The target was a bacterial tautomerase.

Target sequence: MPIITIRLAKGRSVEQKRDLARAITNTVVEKLDVNPEWVTVLFDEFDRENWATAGELHSDKYGKGFGKIGSQEYPK

Starting antibody Fv, numbered sequentially along each chain: VH: QVQLVQSGAEVKKPGASVKVSCKASGYTFTNYVMQWVRQAPGQGLEWMGEIFPAIGETEYTENFKDRVTMTRDTSTSTVYMELSSLRSEDTAVYYCAREIEDDRFLRYYPVWGQGTLVTVSS VL: DIQMTQSPSSLSASVGDRVTITCGASENVKKFANWYQQKPGKAPKLLIYGASNLEDGVPSRFSGSGSGTDFTLTISSLQPEDFATYYCQNVFSKVDTFGQGTKVEIK

This is the structural model for those sequences.
């Protein structure tokens, strides 16, 4: 029973998560030769107040904000 | 071309509600937070709140949180700001603005709607 | 909420003058402050973001500096089209507070 846990910043849409879960499931089925019904994908999403690096919360480092979507639309 | 087009001017009586629309085009609507800022005649800019269209999450300033509701319709790329229990001091131009947050976590409003005048008079 | 206090509230200057506007934050906002220009009847226009980054299409005579609580907008050589009201903005806290504005008028 493969279980994939994806930990990411809060801000991805349900549509993006649906698409990602489908794509990961298809890859796991292909590479591990398992029944798709046995593949579980879990999303753990974190606000900046629940994410820290180097002992500092991201809310304290960067202030308010969401995880970026669509990396192909990079700001300048 | 990134563009925000707001609904037309409104005249309301005290105690009524107003719903201003902001239609976005030229970018991926769900990827950017939409801001609402108002400006009373001869006054400065006052931040009201925001909505993130991807998840529908909102944040309102304390002054407005009991009277404002922001919603979005992803099928039309439109956000709405509804202000209830209107008073004469709510007479202002209401702006929507698209926020960018870049990979350095800098947040700023490069594109603004044209503004919607809401007049509250008896 | 973090208060942003601009100085001066208004100023008169001549074309070609160097103009400096300051903005003081009530709390440390690091580099998370922006500057906007607004002309009568128009929406605000972004000039400077992240304290010192010039927005694309904004003339290089505009510059921003500062961090923490003290921020400065400088116009190195005032042009006729620069007569407007200028606003700083905090974007570090949950409430994106604006300064009260600085009106730049022709002398």
């Amino acid at each position: 029973m493969p279980i994939i846990t994806i930990r990411l910043a809060k801000g991805r849409s349900v549509e993006q998560k649906r698409d990602l879960a489908r794509a990961i499931t298809n890859t796991v089925v292909e590479k591990l030769d398992v029944n798709p019904e046995w593949v579980t994908v879990l999303f753990d999403e974190f606000d900046r107040e629940n994410w820290a690096t180097a002992g500092e919360l991201h809310s304290d480092k960067y202030g308010k904000g969401f995880g970026k979507i669509g990396s192909q639309e990079y700001p300048k | 071309q990134v563009q925000l087009v707001q609904s037309g001017a409104e005249v309301k009586k005290p105690g009524a509600s107003v719903k201003v629309s902001c239609k976005a085009s030229g970018y991926t609507f769900t990827n950017y937070v939409m801001q609402w800022v108002r400006q009373a005649p001869g006054q400065g800019l006052e931040w009201m709140g925001e909505i993130f269209p991807a998840i529908g999450e909102t944040e309102y300033t304390e002054n407005f949180k009991d009277r404002v509701t922001m919603t979005r319709d992803t099928s039309t790329s439109t956000v709405y700001m509804e202000l209830s229990s209107l008073r004469s001091e709510d007479t202002a131009v209401y702006y929507c603005a698209r926020e960018i947050e870049d990979d350095r976590f800098l947040r700023y409003y490069p594109v603004w709607g044209q503004g919607t005048l809401v007049t509250v008079s008896s | 909420d973090i208060q942003m206090t601009q100085s001066p509230s208004s100023l008169s200057a001549s074309v070609g003058d160097r103009v400096t506007i300051t903005c003081g934050a009530s709390e440390n906002v690091k580099k998370f402050a922006n500057w906007y220009q607004q002309k009568p009847g128009k929406a605000p226009k972004l000039l400077i973001y992240g304290a010192s980054n010039l927005e694309d299409g904004v003339p290089s005579r505009f510059s921003g500096s500062g961090s923490g609580t003290d921020f400065t907008l400088t116009i190195s050589s005032l042009q006729p089209e620069d007569f407007a009201t200028y606003y700083c903005q905090n974007v570090f806290s949950k409430v994106d507070t604006f300064g009260q504005g600085t009106k730049v008028e022709i002398k």

All structures, and all judgments of whether binding rose, fell or held, were computed rather than measured.

The first variant combined heavy-chain E101Y with light-chain D56N. E101, in CDR-H3, formed a salt bridge with target R48 and hydrogen-bonded to the F66 backbone, while D56 had no stable contact. The variant ranked worse and could not be placed reliably on the target, so the starting design remained the parent sequence.

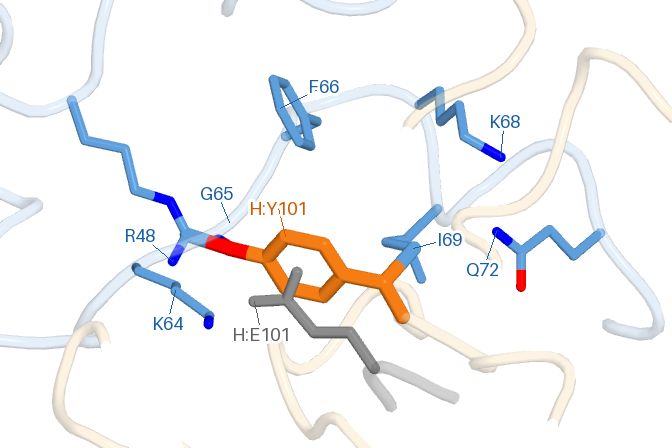
Heavy-chain E101Y near target R48 and F66, with old side chains gray, new ones orange and target residues blue. In every panel, a dashed line is a polar contact in that particular model; only those that persist from model to model count as bonds in the text.

Heavy-chain R98F/R104D replaced two CDR-H3 arginines that had no steady hold on the target. The pair was expected to enhance affinity and became the parent sequence. F98 and heavy-chain I100 now lay against target Y74, and heavy-chain E101 gained a hydrogen bond to the G67 backbone. D104 made no lasting contact. Either aromatic packing or reduced positive charge beside a lysine-rich surface could have helped.

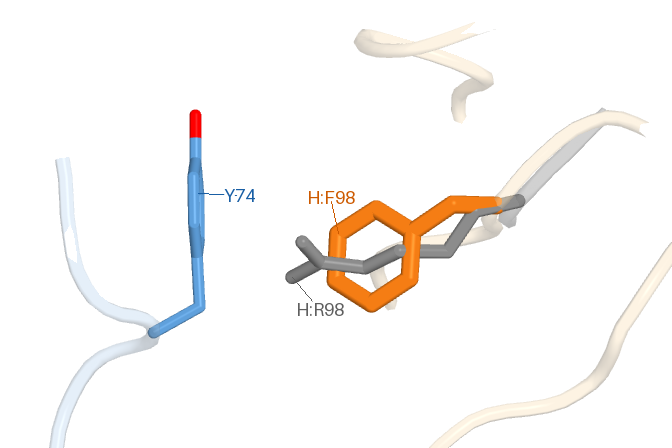
Heavy-chain R98F beside target Y74.

Heavy-chain A54G removed a CDR-H2 methyl group that grazed target G11 and S13. It ranked worse. Glycine only brushed S13, and heavy-chain E101 lost its bonds to the target backbone, perhaps because a more flexible loop let the pose shift.

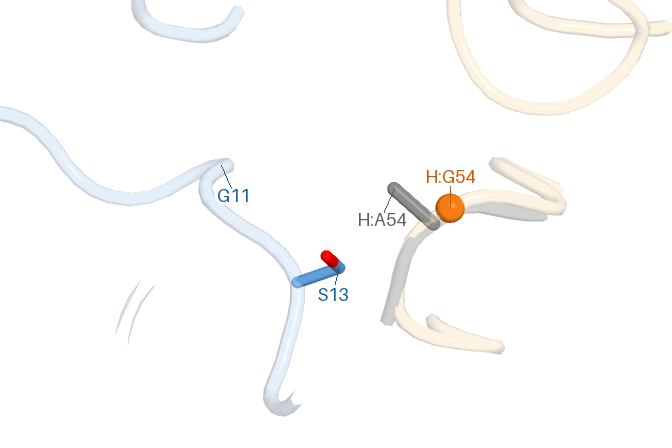
Heavy-chain A54G with target G11 and S13.

Heavy-chain E101Y was then tried alone, replacing a glutamate that engaged target R48 and the G65–G67 stretch. Predicted binding was far weaker, and no dependable pose emerged. A bulky ring probably could not substitute for a carboxylate accepting hydrogen bonds from this loop.

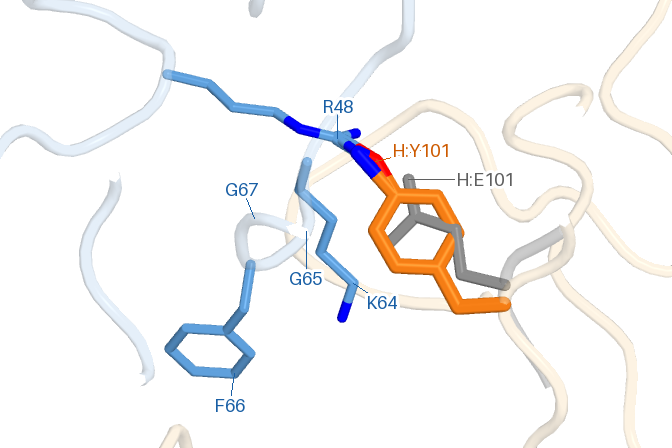
Heavy-chain E101Y with target R48 and K64–G67.

Heavy-chain I100N altered a CDR-H3 residue resting against target Y74. The variant was predicted to bind far more tightly and was carried forward. Asparagine kept that contact, and heavy-chain V2 gained a backbone hydrogen bond with target P75. The smaller, polar side chain may have let the target's C-terminal tail settle against the antibody.

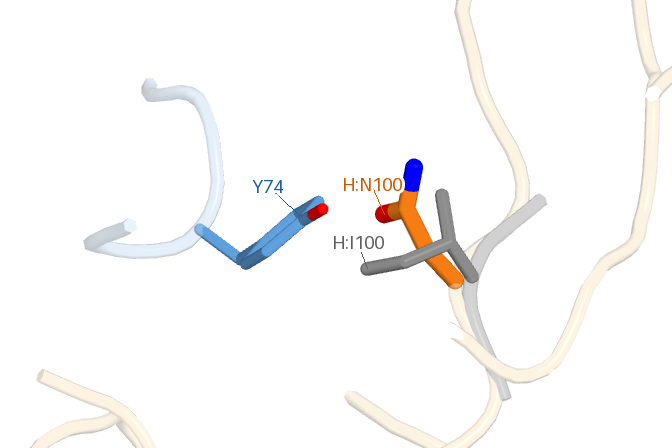
Heavy-chain I100N beside target Y74.

Next came heavy-chain R107E with light-chain F92Y. Both original residues hydrogen-bonded to the backbone of target K64, and F92 also contacted Y62 and G63. This variant ranked far worse, with no trustworthy placement. Glutamate might seem a natural partner for lysine, but it could not donate arginine's hydrogen bond. The added tyrosine hydroxyl may also have been responsible.

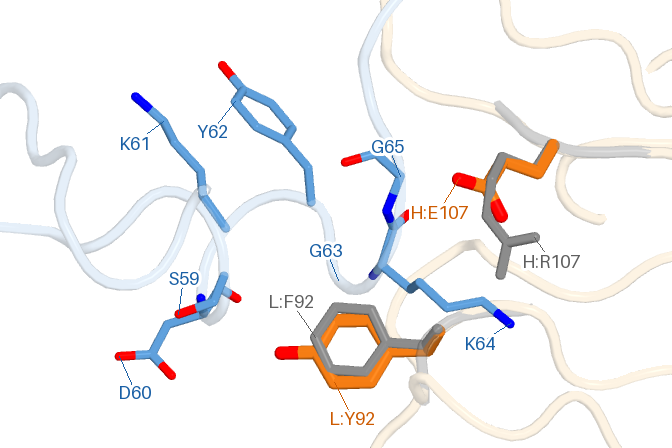
Light-chain F92Y and heavy-chain R107E, overlaid on the earlier pose, with target S59–G65.

Heavy-chain F105Y was paired with light-chain D96L. F105 leaned on target Y62, and D96, in CDR-L3, formed a salt bridge with K64. The pair was expected to reduce affinity greatly, and its pose was uncertain. Removing a countercharge from K64 was a plausible cause, though it was not tested separately.

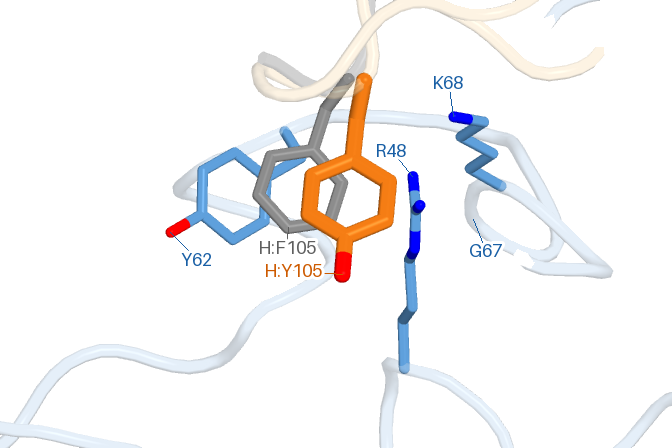
Heavy-chain F105Y, overlaid on the earlier pose, with target R48, Y62, G67 and K68.

In CDR-H2, heavy-chain F52N/G56D replaced a phenylalanine touching target G11 and F66 and a glycine with no regular partner. It ranked better and became the parent sequence. N52 retained the F66 contact, D56 found no steady partner, and heavy-chain A54 and F105 settled against target S13 and G67, respectively. The loop may have seated more comfortably, but neither replacement could be credited alone.

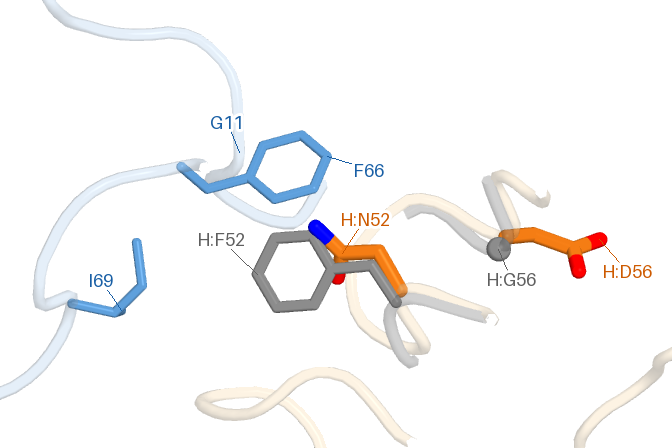
Heavy-chain F52N/G56D with target G11, F66 and I69.

Heavy-chain E50D/P110Y shortened a glutamate salt-bridged to target K64 and enlarged a proline lying against Y74. The result ranked far worse. D50 kept the bridge but lost the packing, while Y110 met target P75 and K76. Heavy-chain Y32 and F98 lost Y74, and V2 lost its bond to P75, suggesting that the tail had been displaced.

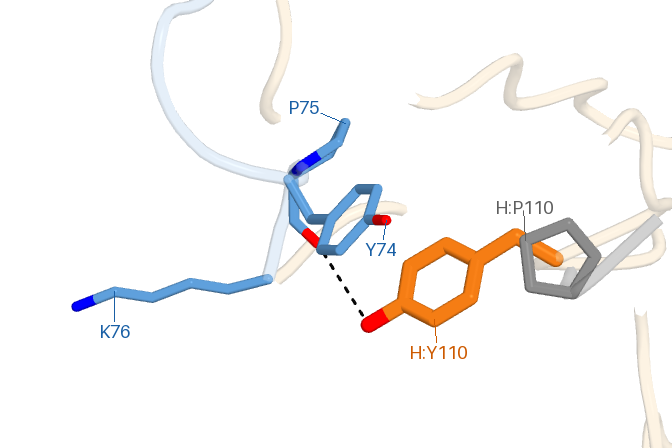
Heavy-chain P110Y with target Y74, P75 and K76.

Heavy-chain E101Q/F105Y changed the glutamate holding target R48 and the F66–G67 backbone, along with the ring contacting Y62 and G67. Weaker binding was predicted. Q101 hydrogen-bonded to R48, F66 and K68, but the salt bridge was gone and neither new residue held G67. Y105 still reached Y62 in a usable pose, which cast more suspicion on light-chain D96L in the earlier pairing.

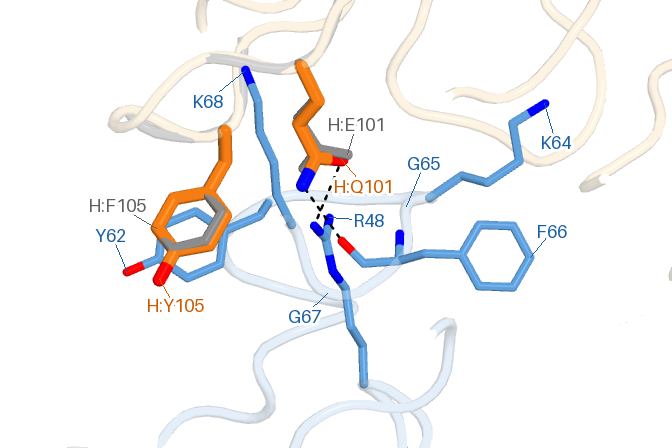
Heavy-chain E101Q/F105Y with target R48, Y62 and K64–K68.

Heavy-chain N31F/A54I put larger hydrophobic groups where the CDR-H1 asparagine touched target I69 and the alanine touched S13. A large reduction in affinity was expected. Both contacts survived and F31 added G70, so the contacts did not explain the decline.

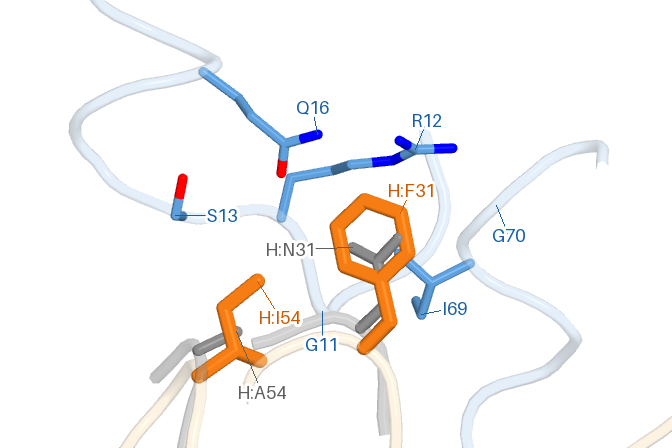
Heavy-chain N31F/A54I with target G11–S13, I69 and G70.

Light-chain E55I replaced a CDR-L2 glutamate hydrogen-bonded to target Y74. It ranked worse. Isoleucine made no stable contact, and heavy-chain V2 and Y27 both lost target P75. The glutamate's bond probably helped position the tail.

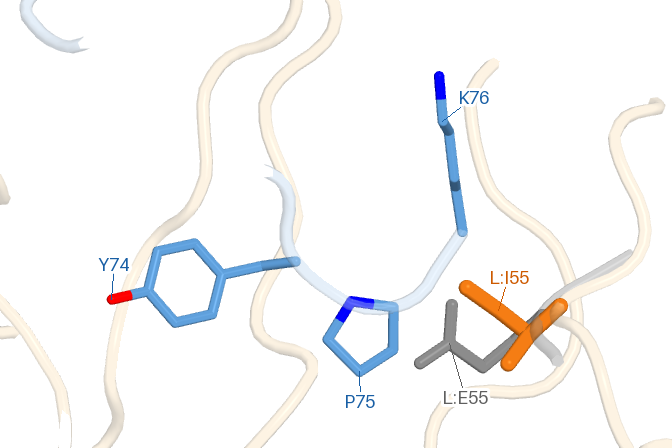
Light-chain E55I with target Y74, P75 and K76.

Heavy-chain N31E/Y108R changed the asparagine beside target I69 and a CDR-H3 tyrosine without a persistent contact. This variant was predicted to bind more weakly. E31 moved to G70, and R108 found no steady partner. New hydrogen bonds to the target backbone formed elsewhere, but light-chain E55 lost its bond to target Y74, which may have mattered more.

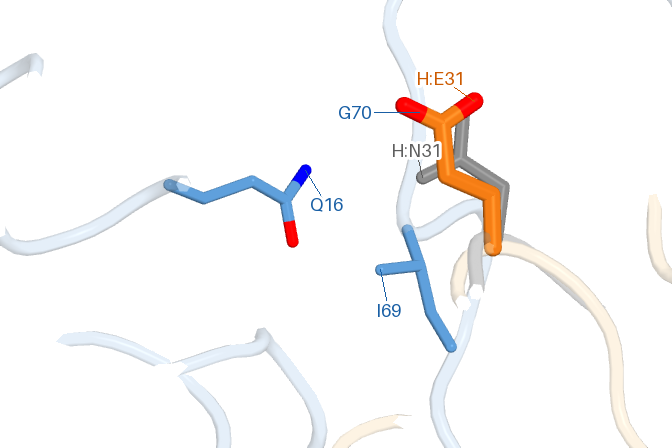
Heavy-chain N31E with target Q16, I69 and G70.

Heavy-chain E101Q returned alongside light-chain K94E. E101 bridged to target R48 and bonded to F66 and G67, while K94 held K64 through a backbone hydrogen bond. The combination ranked worse. E94 preserved that bond, whereas Q101 again gave up the salt bridge and G67, making the glutamine the likelier culprit.

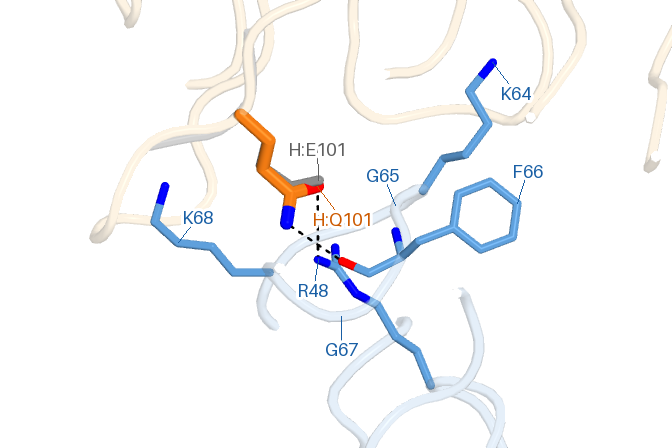
Heavy-chain E101Q with target R48 and K64–K68.

Heavy-chain F105I and light-chain F32L exchanged two rings flanking target Y62, the former also touching G67, for aliphatic groups. They were expected to reduce affinity. I105 kept Y62 but lost G67, and L32 scarcely reached Y62, suggesting that broad aromatic faces covered this site better.

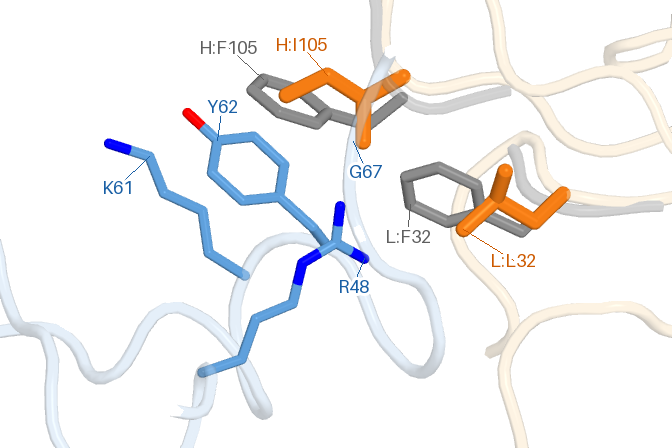
Heavy-chain F105I and light-chain F32L with target R48, K61, Y62 and G67.

Heavy-chain E101D shortened the side chain engaging target R48 and G65–G67. It ranked about the same, and the parent sequence was kept. Aspartate lost the R48 salt bridge but retained both hydrogen bonds to the F66 and G67 backbone. Those bonds, which glutamine only partly reproduced, therefore seemed more important than the bridge.

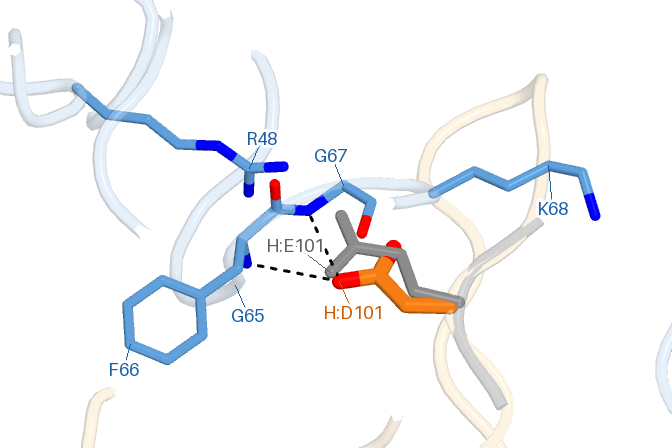
Heavy-chain E101D with target R48 and G65–K68.

The best design carried heavy-chain F52N/G56D/R98F/I100N/R104D and an unchanged light chain. It ranked far better than the start, with a confidently modelled interface.

Final sequence: VH: QVQLVQSGAEVKKPGASVKVSCKASGYTFTNYVMQWVRQAPGQGLEWMGEINPAIDETEYTENFKDRVTMTRDTSTSTVYMELSSLRSEDTAVYYCAFENEDDDFLRYYPVWGQGTLVTVSS VL: DIQMTQSPSSLSASVGDRVTITCGASENVKKFANWYQQKPGKAPKLLIYGASNLEDGVPSRFSGSGSGTDFTLTISSLQPEDFATYYCQNVFSKVDTFGQGTKVEIK

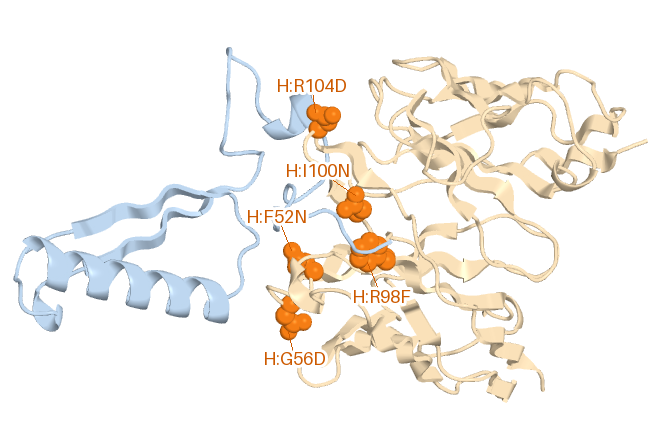
The final complex, with the target pale blue, the binder pale orange and side chains differing from the start as orange spheres.

Overall, the predictions favored a binder gripping both the target's Y62–G67 stretch and its Y74–K76 tail. Heavy-chain 101 needed a carboxylate, glutamate or aspartate, facing the F66–G67 backbone. Target Y62 was best served by phenylalanines at heavy-chain 105 and light-chain 32 and 92, and K64 by heavy-chain E50 and R107 and light-chain D96, although these preferences came from paired replacements.

At the tail, the predictions favored asparagine over isoleucine at heavy-chain 100 and a hydrogen-bonding glutamate at light-chain 55, with heavy-chain F98 and P110 against Y74. The best CDR-H2 had N52 against target F66, A54 against S13 and aspartate at 56. The changes to avoid were tyrosine at heavy-chain 101, glycine at 54 and isoleucine at light-chain 55, and, less certainly, added bulk at heavy-chain 31, 54 or 110 or the loss of target K64's partners.